# A minibinder on the helical face of an isomerase

The binder covers two helices on the surface of 5-carboxymethyl-2-hydroxymuconate isomerase from Rhodobacterales. This face is rich in alanine and threonine, with a few larger nonpolar side chains and some glutamates among them.

Target sequence: MPQADFSYSSQLTLDASAILATIETVVSAIDSGAGQCKGRAHPIKDTHHTHALLRLRMLNKPHRDDAFMQALLAELQTALTPLIPSPCILGIELGFLEPHYASTTLD

Starting minibinder, 71 residues: SNHNLTEKQIDRLVEALDKRIKSAKSKEELKAALQFFIRIARHIEENGMPMSPKAKELYKEYVREYEELLK

The predicted pose of the binder on its target:
């Protein structure tokens, strides 16, 4: 279950829900086994420079090698760039969840 | 509802992917860009998300182009 944190300078006018949905669409299209992408958007009042950062972390699985992660990175850059107002520095960081991670569904 | 993009949001995504295909400068870049487009379009279609007639037409065109590239 990927975890997505999208932090951005609050002066940027953007559709955060559309950005989160787009992240999930890209991840699910490339990695059918990923499941739901748990996204959250963080408008940040005070940022040094105008920027946005996606931190996307997923379980470490054998198919998620360097080539796979580089391809996913390129696709996320392609999909997100038109959704973010310019000028802005967009960072995307892909990584793995820590080995001691649990997800519980609360009904 | 939680996973669904609107038709306009899908058109924006499709446009970005289309631009990447059209700006490819090598066979390797073109192959990768076509593969990404097809995977996303297939996922959108399989999940019943709304695709515009233009997006559907691009999808058909790029499937044919990708198949030709693999020959």
């Amino acid at each position: 279950m990927p975890q997505a944190d999208f932090s951005y300078s609050s002066q940027l006018t953007l559709d955060a829900s559309a950005i989160l949905a787009t992240i999930e669409t890209v991840v699910s299209a490339i990695d059918s086994g990923a499941g739901q992408c748990k996204g959250r958007a963080h408008p940040i009042k005070d940022t040094h420079h105008t920027h946005a950062l996606l931190r996307l972390r997923m379980l470490n699985k054998p198919h998620r090698d360097d080539a796979f992660m580089q391809a996913l990175l390129a696709e996320l850059q392609t999909a997100l760039t038109p959704l973010i107002p310019s000028p802005c520095i967009l960072g995307i960081e892909l990584g793995f969840l820590e080995p001691h991670y649990a997800s519980t569904t609360l009904d | 509802s939680n996973h669904n993009l609107t038709e306009k949001q899908i058109d924006r995504l499709v446009e970005a992917l289309d631009k990447r295909i059209k700006s490819a400068k090598s066979k390797e870049e073109l192959k990768a860009a076509l593969q990404f487009f097809i995977r996303i379009a297939r996922h959108i279609e399989e999940n019943g998300m709304p695709m515009s007639p233009k997006a559907k037409e691009l999808y058909k065109e790029y499937v044919r182009e990708y198949e030709e590239l693999l020959k």

From its first helix, the binder sets Q9, L13, A16 and R20 against target A18, A79, P82 and T78, respectively. Its second helix contributes F36, I40 and H43, and its N-terminal loop adds L5. All structures and outcomes here are model predictions, so experiments might tell a different story. Each design mutates the current lead, initially the starting binder.

## The N-terminal loop and the nonpolar contacts

The first design changes L to N at position 5 and R to G at position 39, and predicted affinity is far lower. L5 originally rests on target A21 and T25, while R39 only grazes target A29. The variant cannot be placed reliably. A polar amide may suit those methyl groups poorly, and glycine may weaken the second helix, but the effects cannot be separated.

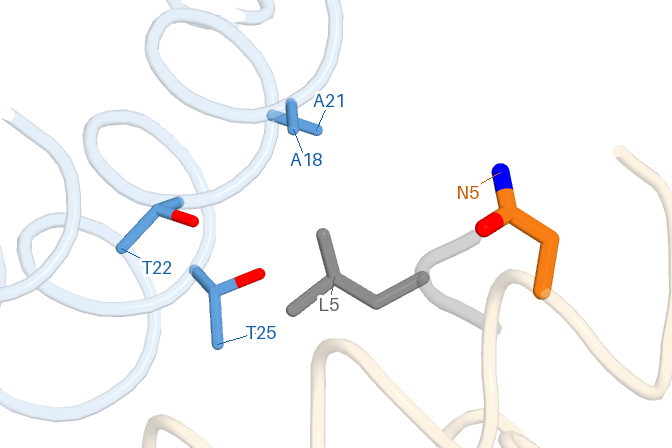
L to N at position 5, overlaid on the earlier pose, with the old side chain gray, the new one orange and target A18, A21, T22 and T25 blue. Throughout, dashed lines are the polar contacts of just the one model drawn; the discussion ignores those that don't recur across predictions.

Changing F to M at position 36 leaves predicted affinity about the same. Methionine keeps the ring's contact with target E75 and also reaches I30. Elsewhere, binder A16 meets target T78 and binder R39 gains packing and a backbone hydrogen bond at target I30, but binder R20 loses its hydrogen bond to T78. These changes may offset one another, and F36 stays.

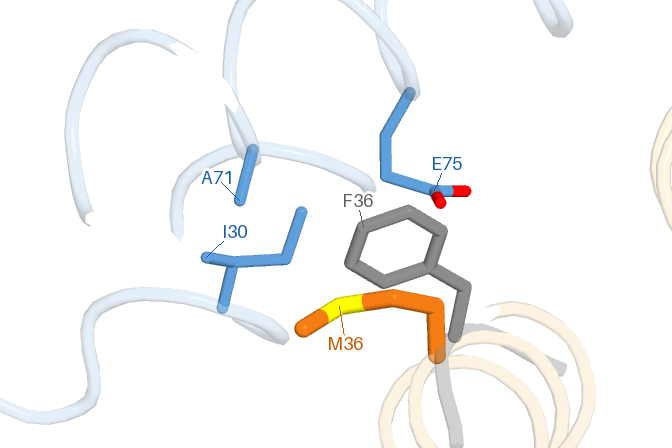
F to M at position 36, with target I30, A71 and E75.

With L to F at position 13, predicted affinity is far lower. Leucine sits against target A79, whereas the phenylalanine variant has no dependable binding pose. Both residues are hydrophobic, so the likely problem is fitting a larger, rigid ring between the helices. The current lead keeps L13.

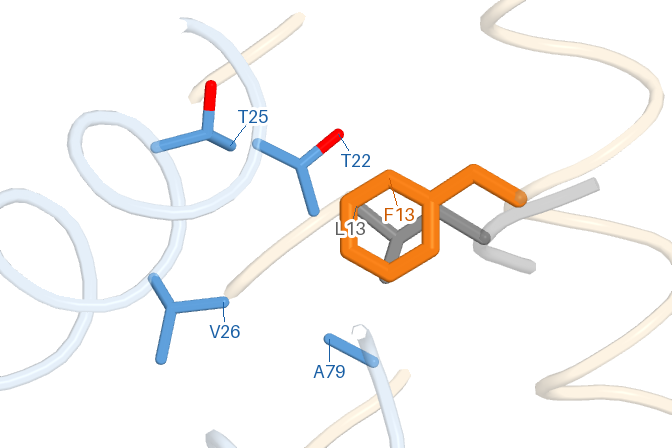
L to F at position 13, with target T22, T25, V26 and A79.

Pairing L to A at position 5 with I to V at position 40 gives much lower predicted affinity. Both side chains shorten, and how the variant would sit is uncertain. It may lose nonpolar packing where L5 covers target A21 and T25, where I40 covers target V26 and A29, or both. Neither mutation is kept.

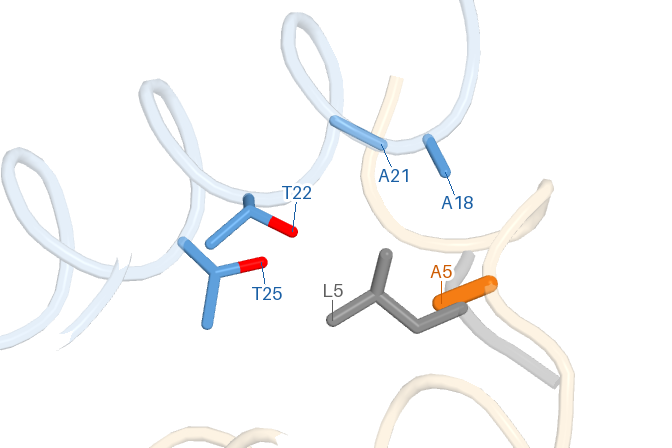
L to A at position 5, overlaid on the earlier pose, with target A18, A21, T22 and T25.

## Around target P82 and A29

Next comes R to T at position 12, for which predicted affinity is higher. Arginine merely brushes target L83, but threonine settles against target P82. A short side chain bearing a methyl group plausibly suits the proline ring better than a long, charged one. This design becomes the current lead.

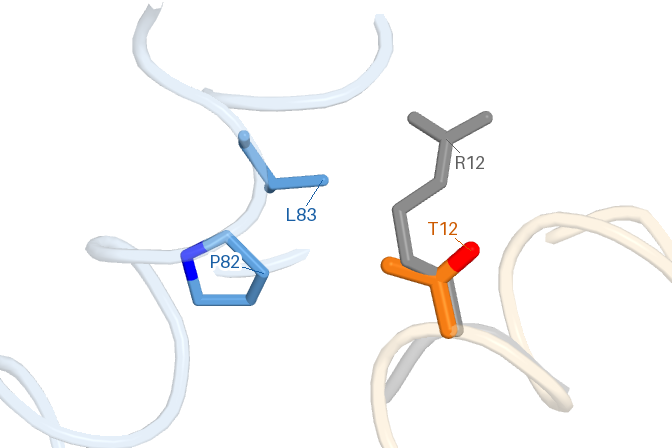
R to T at position 12, with target P82 and L83.

After H to Y at position 43, predicted affinity is essentially unchanged. In the current lead, histidine lies on target S28 and A29, and tyrosine extends that coverage to T25. The larger ring evidently fits, but its extra contact brings no clear benefit, and the design is set aside.

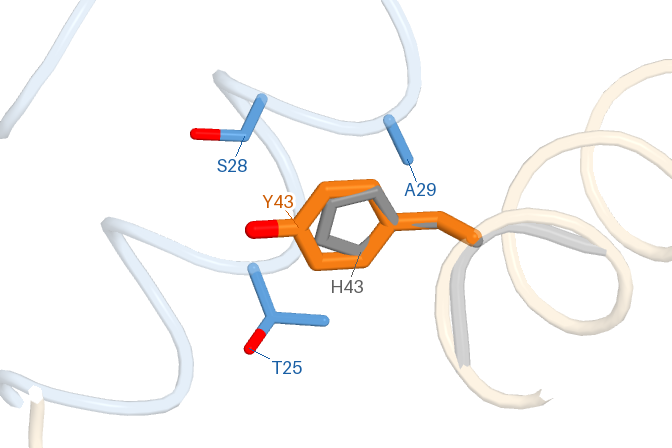
H to Y at position 43, with target T25, S28 and A29.

The mutation R to K at position 39 leaves predicted affinity level. Arginine skims target A29 and I30, and lysine skims only A29, preserving the charge at a marginal contact. Binder R20 gains a salt bridge to target E75, while binder F36 loses contact with target T78. R39 is retained.

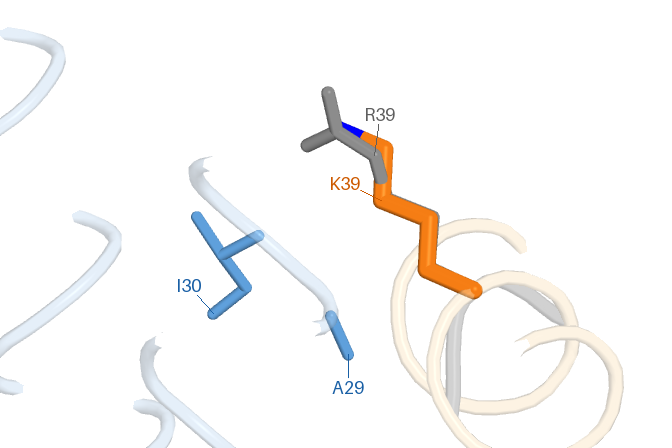
R to K at position 39, with target A29 and I30.

A design combining T to R at position 12 with H to Y at position 43 has lower predicted affinity and is dropped. Tyrosine again reaches target T25, but the restored arginine gives up target P82 and finds no lasting partner. Since the tyrosine alone is neutral, the loss points to position 12.

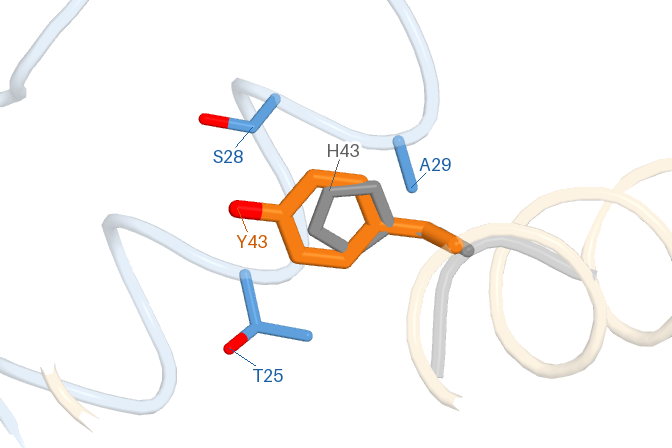
H to Y at position 43 in the paired design, with target T25, S28 and A29.

## The binder's helices and flanking loops

When R to L at position 20 accompanies M to Q at position 49, predicted affinity is far lower. R20 lies against target T78 and hydrogen-bonds to it; leucine cannot form that bond and hardly reaches the residue. Position 49 loses a faint contact with target T25. The binder also shifts: its T12 moves from target P82 to A18, its Q9 moves from target A18 to S17 and A21, and its L5 leaves target T25. R20 may help hold the binder in register, although position 49 could share the blame. Both mutations are discarded.

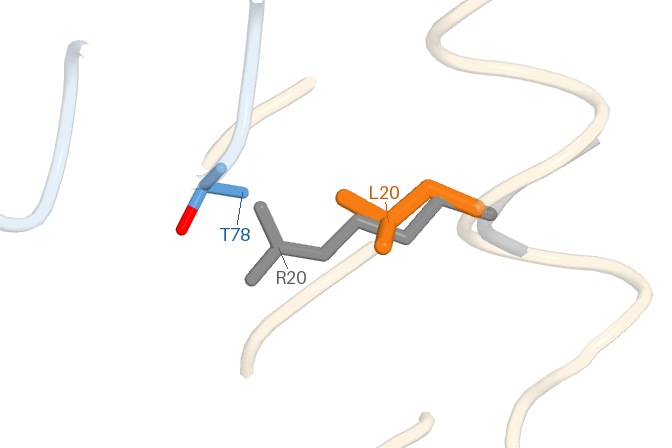
R to L at position 20 beside target T78, with the old binder overlaid on the new pose.

Exchanging T to S at position 6 makes no appreciable difference to predicted affinity. Neither side chain engages the target steadily from this loop, so the threonine methyl appears dispensable. The current lead stands.

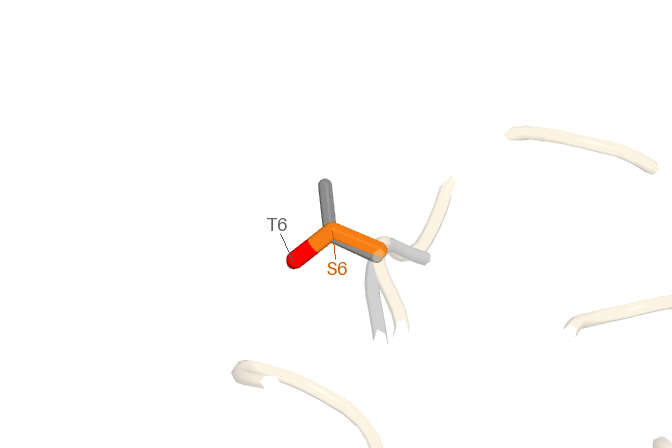
T to S at position 6, with no target residue near enough to draw.

Together, I to Q at position 40 and H to L at position 43 make predicted affinity much lower. The original pair covers target V26, S28 and A29, and no trustworthy pose emerges for the variant. Glutamine may bury an amide against nonpolar groups, while leucine lacks histidine's flat ring. Either could contribute, and neither goes forward.

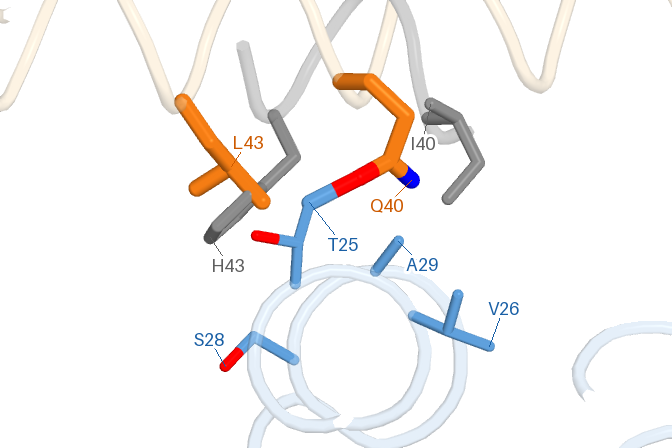
I to Q at position 40 and H to L at position 43, with target T25, V26, S28 and A29.

For H to K at position 3, predicted affinity holds steady. Histidine lightly touches target A21 and E24, and lysine only A21. The new positive charge forms no salt bridge with the nearby glutamate, perhaps because the chain end is mobile. H3 remains.

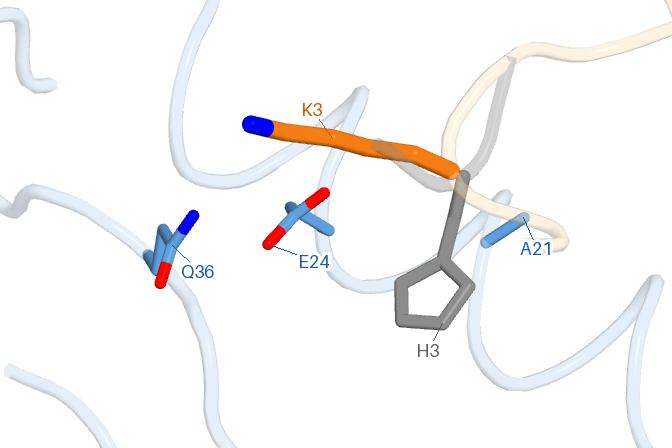
H to K at position 3, with target A21, E24 and Q36.

## The surface spanning target T25 and T78

Combining L to I at position 17 with H to Y at position 43 yields higher predicted affinity, and both mutations enter the current lead. Tyrosine adds target T25 to the contacts with S28 and A29, while isoleucine, like leucine, only grazes target T78. Because Y43 alone changes little, I17 seems to matter, by itself or together with the ring. Its contacts do not explain why.

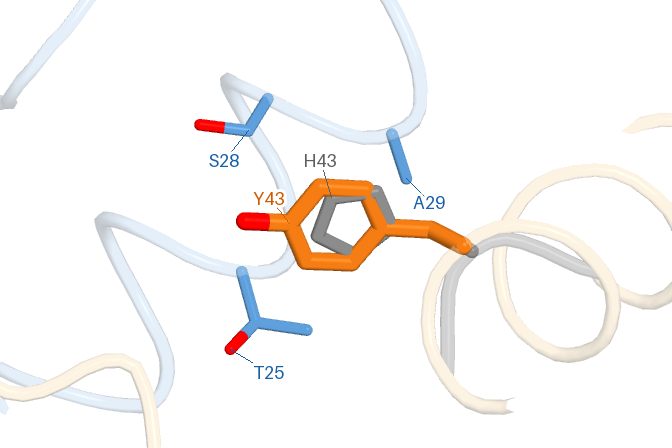
H to Y at position 43, with target T25, S28 and A29 alongside.

With L to Q at position 13 and R to G at position 20, predicted affinity is lower. Glutamine keeps leucine's contact with target A79, hydrogen-bonds to its backbone and reaches target T22. Glycine, however, loses both the packing and the hydrogen bond at target T78, and binder A16 leaves that residue too. These losses, perhaps with a less stable helix, may outweigh the new bond, though neither mutation is tested alone. The pair is rejected.

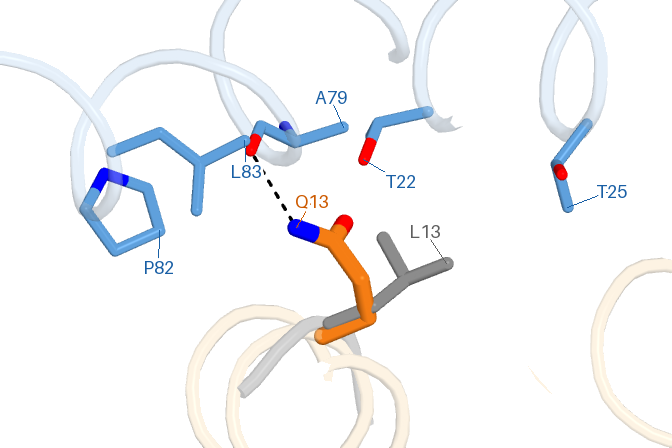
L to Q at position 13, with target T22, T25, A79, P82 and L83.

Introducing F to P at position 36 alongside R to K at position 39 lowers predicted affinity. In the current lead, F36 spans target V26, I30, E75 and T78; proline retains only E75. Lysine loosens arginine's contact with target I30, and binder I40 loses target V26. A salt bridge from binder R20 to target E75 and a contact from binder I44 to target T25 do not compensate. Lysine is tolerated in an earlier design, so the smaller, helix-disrupting proline is the likelier cause. Neither is adopted.

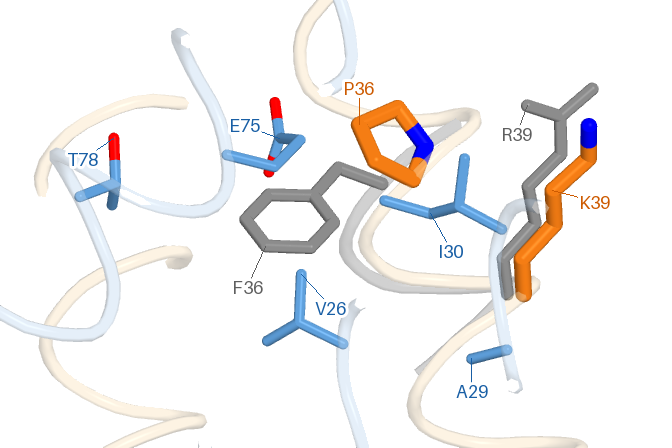
F to P at position 36 and R to K at position 39, with target V26, A29, I30, E75 and T78.

A design with I to V at position 40 and K to Q at position 71 has comparable predicted affinity and does not replace the current lead. Valine keeps target A29 but gives up T25 and V26, while position 71 has no stable target contact in either form. This tolerance suggests that the earlier loss with alanine at 5 and valine at 40 comes mainly from position 5, although the backgrounds differ.

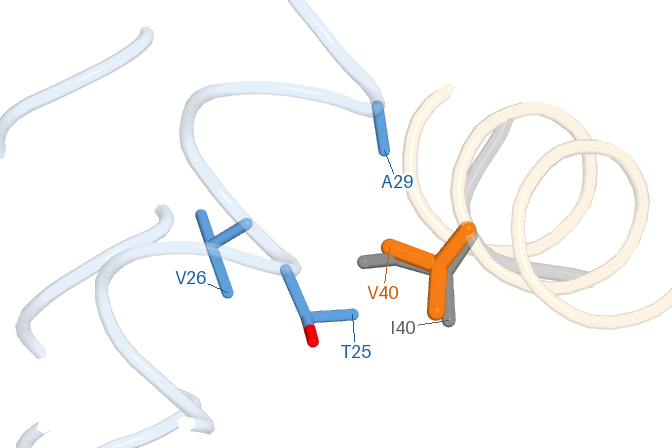
I to V at position 40, with target T25, V26 and A29.

## The interface as a whole

The best design carries R to T at position 12, L to I at position 17 and H to Y at position 43. Its predicted affinity is far higher than the starting binder's, and its interface is modelled with confidence.

Final sequence: SNHNLTEKQIDTLVEAIDKRIKSAKSKEELKAALQFFIRIARYIEENGMPMSPKAKELYKEYVREYEELLK

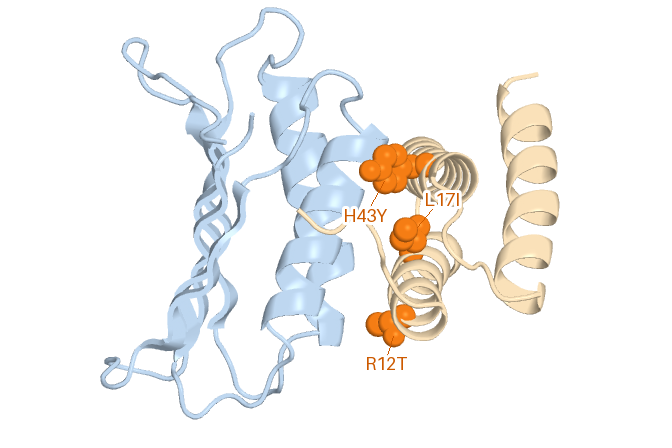
The final complex, with the target pale blue, the binder pale orange and the side chains that differ from the start as orange spheres.

The predictions favor a closely fitted, largely nonpolar binder face. Leucine suits position 5, over target A21 and T25, and position 13, against target A79. Compact T12 and A16 cover target P82, while R20 supplies reach and a hydrogen bond to target T78. On the second helix, they favor phenylalanine or methionine at 36, isoleucine or valine at 40 over target A29, and a ring at 43 across target S28 and A29, best as tyrosine paired with binder I17. Binder positions 3, 6, 39 and 71 tolerate the substitutions tried.

The clearest things to avoid are phenylalanine at 13 and arginine at 12. On the less certain evidence of paired mutations, the predictions also disfavor a small or polar residue at 5, loss of arginine at 20, a polar amide at 40, and glycine or proline within the contacting helices.